Editing a minibinder against a phosphohistidine phosphatase

The target is a phosphohistidine phosphatase from Gammaproteobacteria: MQRLVLFRHGVAQDPDAGVSDVARALTDKGRKKTDKAARGLASMLGSVDVLVSSPLLRALQTTDLLEEQLHAGVRLESDLLEPAGSPEALLEWVAGQDAELLVLVGHEPLLNLVAGLALTGKPCSMLAFKKAGACLLEFPGKAAPGTGLLRWHMTPAQVPRPRSTEAD

The starting binder has 87 residues: MKVTVFMDAPQEWVKFGSGEEGGLVLDPDGRLPVPMEILMAEIIENPDGSKTMRMAIVVDEASAEELAKFLEEKGIPFSVEPADEDQ

The site on the target comprises the strand L149 to H153, the loop P123 to A128, the helical residues N112, L119 and T120, and the loop residues T155 and R161 to R163. All structures here are computed, and each change in binding is a structure prediction model's judgment of the interface, with nothing measured.

At the outset, the binder's fourth strand runs along this site. Its I38 makes backbone hydrogen bonds with target M126 and A128, while A41 and I43 do the same with target H153 and R151. From the second strand, binder F16 rests against target L119, M126 and L150. Each step edits the current lead, which is initially the starting design.

Step 1. M40->W, in the binder's fourth strand, leaves predicted binding about the same. The methionine lies against target Q158, whereas the tryptophan only grazes H153. Binder E37 gains contact with target L127, and binder A41 loses its contact with L150. The larger ring seems to rearrange the packing without adding to it, and the edit is not kept.

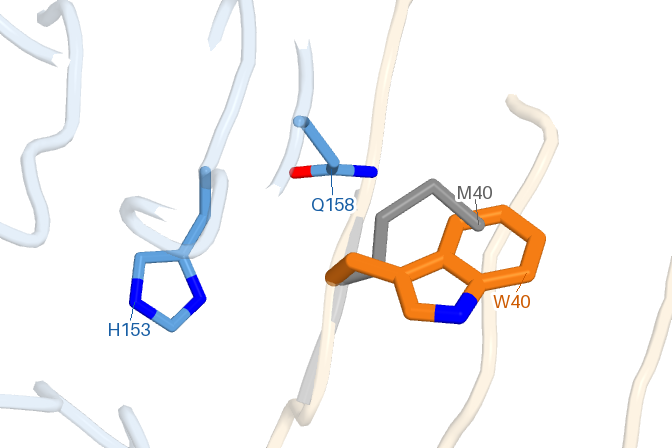
Binder M40->W near target H153 and Q158, with the old side chain gray, the new one orange and target residues blue, as in all the close-ups. Here and below, any dashes link polar atoms that lie close in one sampled model; a bond that most other predictions lack is treated as absent in the text.

Step 2. With M53->L, in the fifth strand, the modelled interaction gets much weaker. Both side chains merely brush target L150, so the contacts do not explain the loss. Perhaps the branched leucine fits less well within the binder than the flexible methionine does. M53 stays.

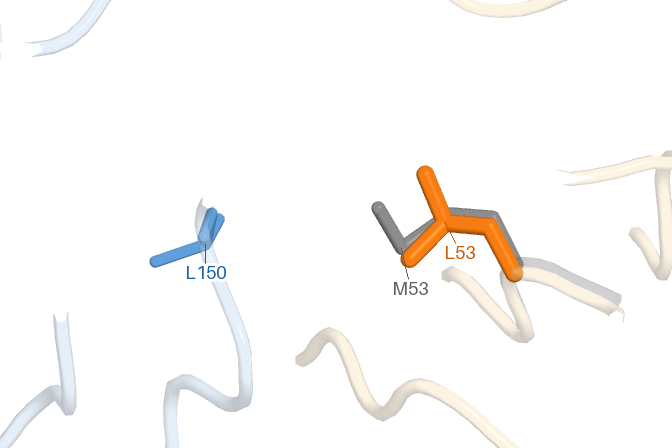
Binder M53->L beside target L150.

Step 3. A41->R, in the fourth strand, is predicted to weaken binding greatly. The alanine sits against target L150 and shares backbone hydrogen bonding with H153, but the arginine variant cannot be placed on the target with any confidence. There is probably no room for a long, charged side chain where the two backbones meet beside a leucine. The alanine is retained.

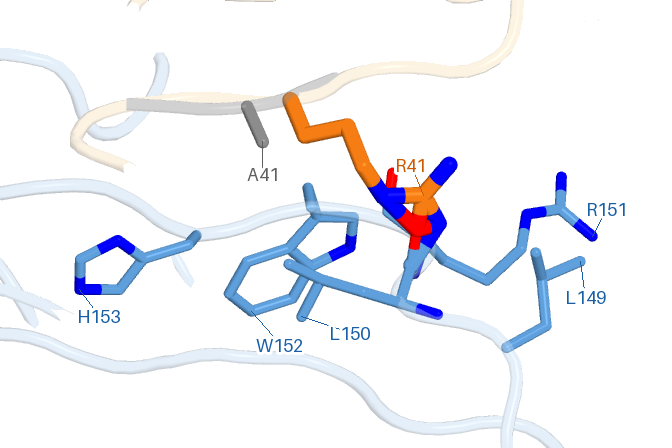
Binder A41->R with the target strand from L149 to H153.

Step 4. E37->R, near the start of the fourth strand, improves predicted binding. The glutamate rests against target A128, while the arginine lightly touches N112, S125, M126 and L127. All of these neighbors are uncharged and no salt bridge forms, so the gain may come from removing an acid that has no partner here. This variant becomes the current lead.

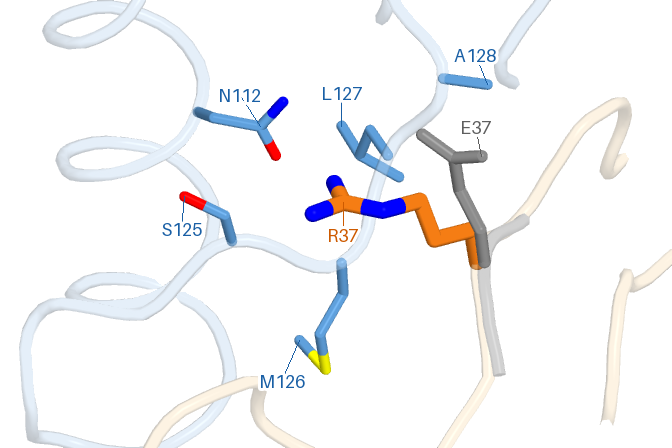
Binder E37->R among target N112 and S125 to A128.

Step 5. G22->H, in a loop, and I44->Y, in the fourth strand, together underperform in silico. The histidine lies firmly against target C124 and M126, which the glycine only skims, but the tyrosine loses the isoleucine's faint contact with R163. Either edit could be responsible, since glycine allows loop shapes that histidine resists and isoleucine suits a strand well. Neither is kept.

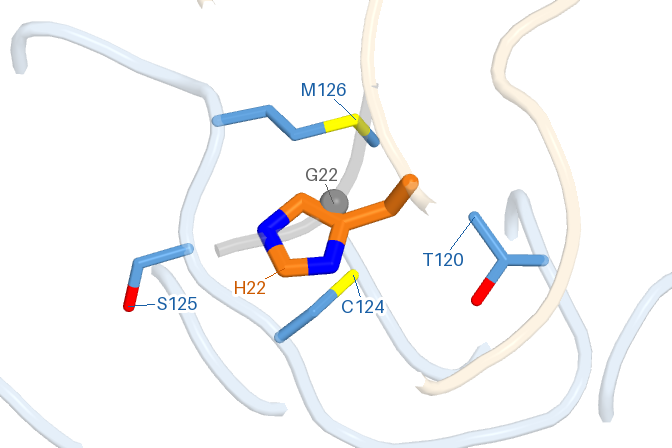
Binder G22->H near target T120, C124, S125 and M126.

Step 6. The predicted effect of Q11->N, in a binder loop, is negative. The shorter amide grazes target L149 just as the glutamine does, so the local contact offers no explanation. Elsewhere, binder R37 settles against target S125 and binder M36 loses contact with target M126, which hints at a small readjustment of the interface. Q11 remains.

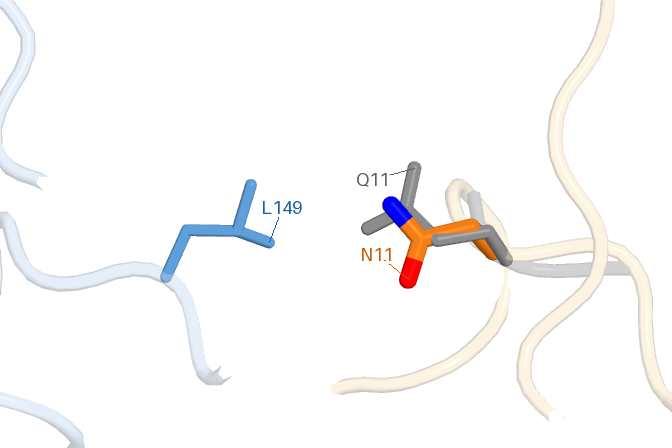
Binder Q11->N next to target L149.

Step 7. Predicted binding is essentially unchanged by the loop edits E20->Q and E21->L. Beforehand, E20 brushes target C124, and E21 brushes C124, S125 and M126; afterwards, both positions just reach S125. These acids appear too peripheral for their charge to matter much, and the current lead stands.

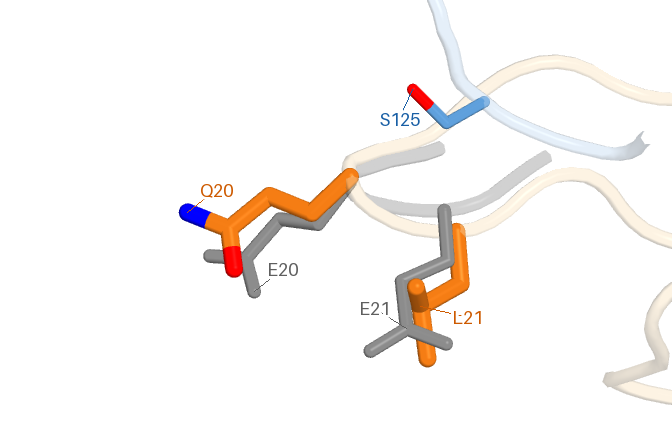
Binder E20->Q and E21->L near target S125.

Step 8. L39->S, in the fourth strand, reduces predicted binding. The leucine has light contact with target A128 and H153, and the serine adds equally light contact with T155 and Q158. Binder R37 moves against target S125 and M126, hydrogen bonding to the S125 backbone, while binder M36 comes off M126. The new contacts apparently fail to make up for the lost hydrophobic bulk, which may support the strand. The edit is dropped.

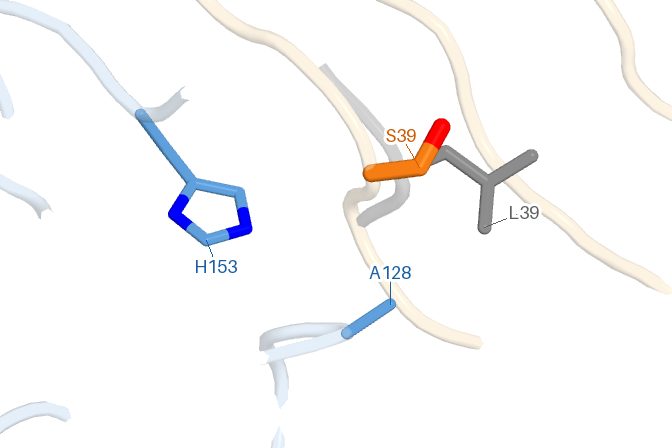
Binder L39->S with target A128 and H153.

Step 9. E45->L, at the far end of the fourth strand, underperforms badly in silico. Neither residue makes a persistent contact with the target, so the cause is not visible at the interface. An effect on the binder's own structure is possible, and the glutamate is kept.

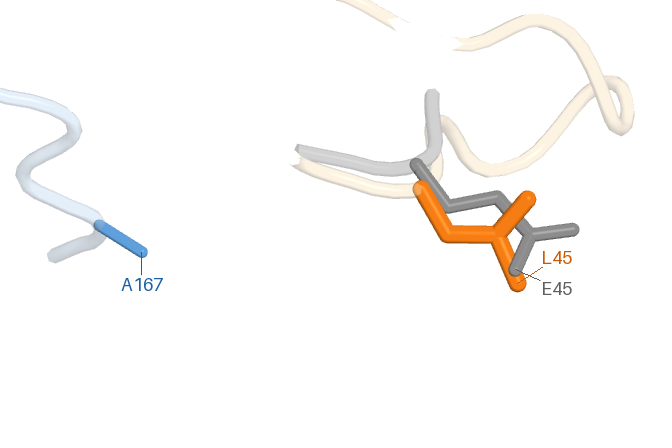
Binder E45->L with target A167.

Step 10. The reversion R37->E, combined with I57->V in the fifth strand, makes the modelled interaction far weaker. The glutamate lies against target L127 and A128 in place of the arginine's light contacts along that loop, and binder M36 loses target M126. Position 57 has no lasting target contact with either residue. The result agrees with step 4 in disfavoring an acid at 37, although the valine may share in the loss. Both edits are discarded.

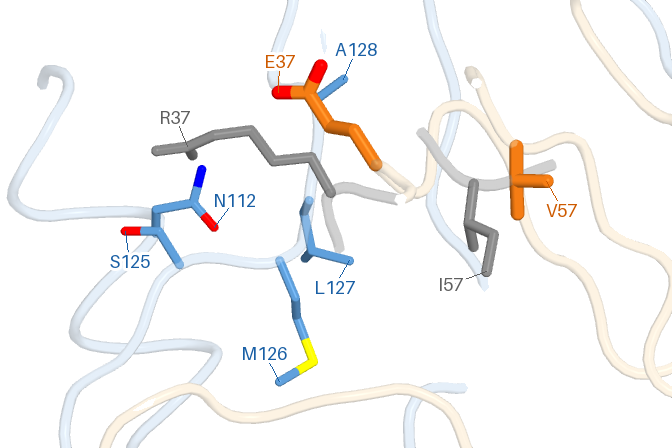
Binder R37->E and I57->V, with target N112 and S125 to A128.

Step 11. D86->W, in the binder's C-terminal tail, has no clear effect on predicted binding. A salt bridge with target K130 gives way to ring contact with Q158, and binder S18 gains contact with target T120. The exchange may be an even one, or the tail may simply contribute little. It is not carried forward.

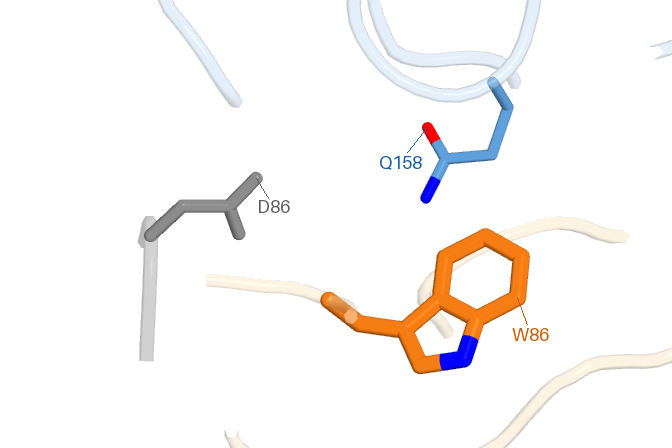
Binder D86->W near target Q158, with the old binder laid onto the new pose.

Step 12. R37->I performs about as well as the current lead in silico. The isoleucine nestles against target M126, L127 and A128, a hydrophobic stretch that suits it, where the arginine makes looser contacts extending to N112 and S125. Positive charge therefore seems unnecessary at this position, and what the two residues share is the absence of an acid. With no gain, R37 stays.

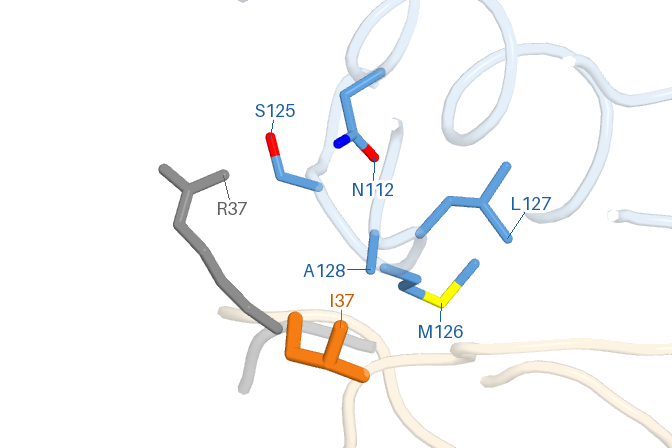
Binder R37->I among target N112 and S125 to A128.

Step 13. E42->A in the fourth strand and D86->F in the tail have a neutral predicted effect. The alanine keeps the glutamate's slight contact with target R151 and W152 but no longer reaches R161. The phenylalanine replaces the salt bridge to target K130 with packing and a backbone hydrogen bond to the same lysine. Unless the edits offset each other, neither acid is essential. The pair is set aside.

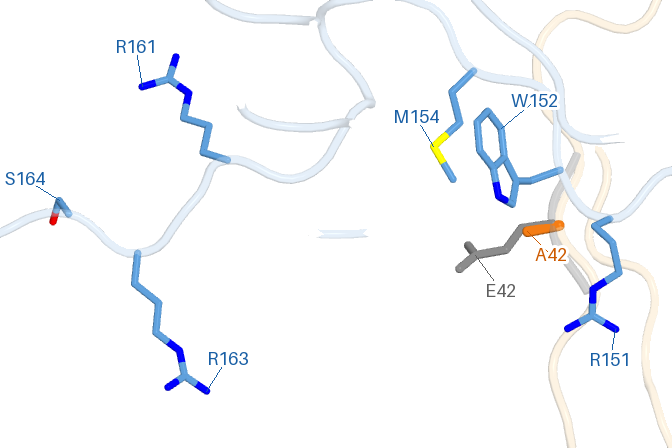
Binder E42->A near target R151, W152, M154 and R161.

Step 14. I38->V and M55->I, in the fourth and fifth strands, are together predicted to weaken binding. The valine preserves the isoleucine's backbone hydrogen bonds with target M126, A128 and H153, as well as its packing against L127. Position 55 stays clear of the target, but binder M36 loses target M126. A less complete fit at 38 or altered packing within the binder at 55 could explain this, and the step cannot separate them. Neither edit is adopted.

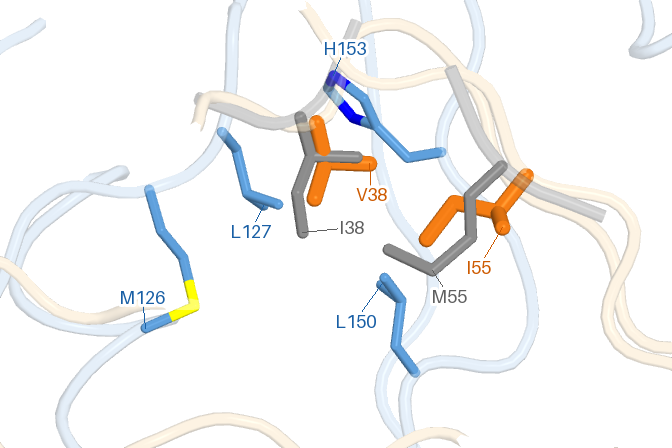
Binder I38->V and M55->I, with target M126, L127, L150 and H153.

Step 15. With E21->S in a loop and D86->Q in the tail, predicted binding hardly moves. The serine skims target C124, S125 and M126 as the glutamate does. The glutamine gives up the K130 salt bridge and finds no stable replacement, further evidence that this exposed charge pair is dispensable. The current lead is unchanged.

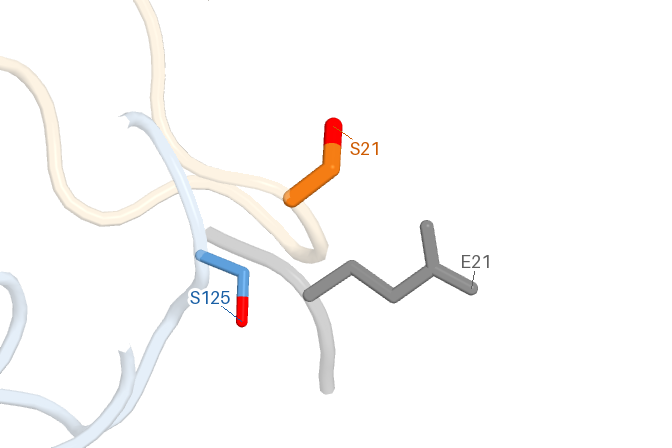
Binder E21->S beside target S125.

Step 16. The modelled interaction gets weaker with F16->R, in the second strand. The phenylalanine covers target L119 and M126, whereas the arginine holds no consistent contact and the binder shifts its pose. Binder Q11, K15 and R37 gain contacts with target L149, the G148 backbone and S125, respectively, while binder M36 leaves M126. The likely problem is that a charged group cannot stand in for an aromatic ring on this hydrophobic patch. F16 is retained.

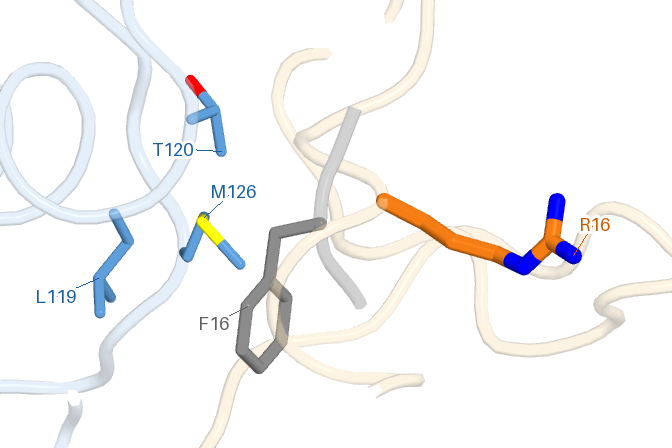
Binder F16->R near target L119, T120 and M126.

Step 17. E42->D, in the fourth strand, leaves predicted binding much as it was. The glutamate only brushes target R151, W152 and R161, while the aspartate forms a salt bridge with R151. Binder K51 no longer sits close to the like charge of R151, binder I43 gains a backbone hydrogen bond to that arginine, and binder S18 meets target T120. These changes look favorable, but water may compete with such surface interactions. The edit is not taken up.

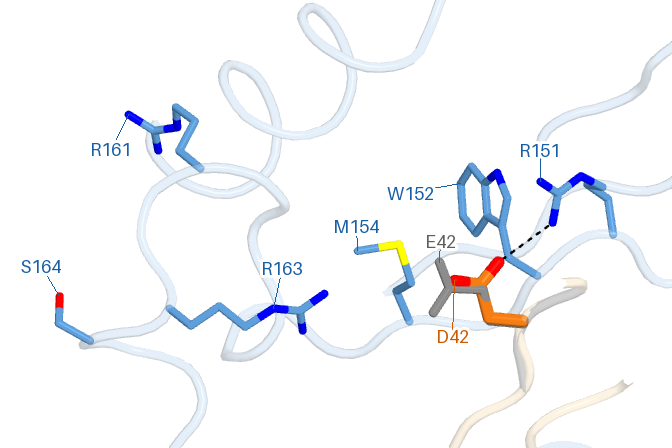
Binder E42->D near target R151, W152, M154 and R161.

Step 18. S18->G, in a loop, and F70->Y, in the first helix, together outperform the current lead in silico. The glycine gives up the serine's contact with target K122, and neither aromatic residue at 70 engages the target steadily, so the contacts do not account for the gain. Glycine might ease the loop just beyond F16, or tyrosine might suit the helix surface, but neither is tested alone. Both are carried forward.

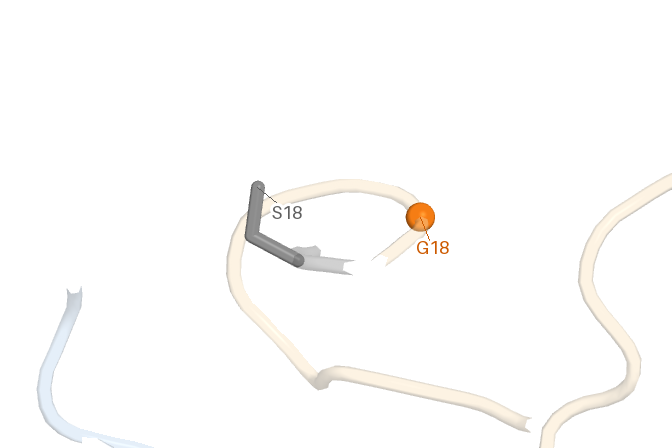
Binder S18->G, with the old binder laid onto the new pose and no target residue close enough to be drawn.

The best design overall comes from step 18 and carries S18->G, E37->R and F70->Y: MKVTVFMDAPQEWVKFGGGEEGGLVLDPDGRLPVPMRILMAEIIENPDGSKTMRMAIVVDEASAEELAKYLEEKGIPFSVEPADEDQ

It is predicted to bind better than the starting design, and its interface is modelled with confidence. The backbone pairing of binder I38, A41 and I43 persists, and R37 hydrogen bonds to the backbone of target L127. Binder F16 and M36 both contact target M126, while binder F6 and R54 lie against target R161 and P162.

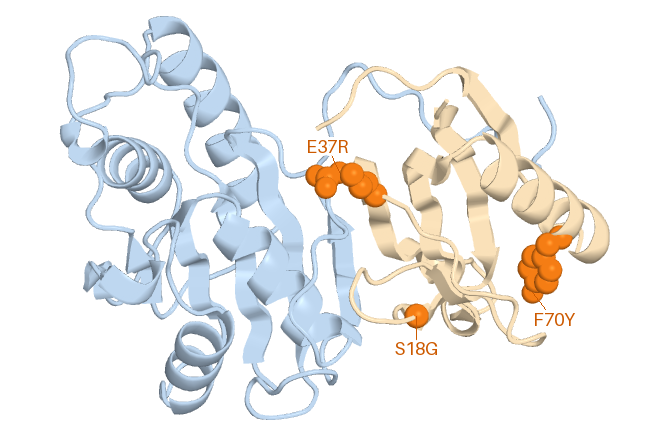
The whole final complex, with the target pale blue, the binder pale orange and the side chains that differ from the start as orange spheres.

For this target, the predictions favor a binder strand whose backbone pairs with target M126 and A128 through position 38, and with H153 and R151 through positions 41 and 43. Around that pairing they favor hydrophobic side chains: phenylalanine at 16 over target L119 and M126, leucine at 39, and a small alanine at 41. Isoleucine at 38 and 43 covers target L127 and L149, although neither is varied alone. Binder M36 loses target M126 in several weaker variants, so that contact is probably worth preserving. Position 37 does well with either arginine or isoleucine.

The predictions argue against glutamate at 37, arginine at 16 or 41, and serine at 39. They also favor keeping Q11, E45 and M53, for reasons their contacts leave unclear. Positions 20, 21, 40, 42 and 86 tolerate the replacements tried, and making or breaking a salt bridge with target R151 or K130 has little predicted effect.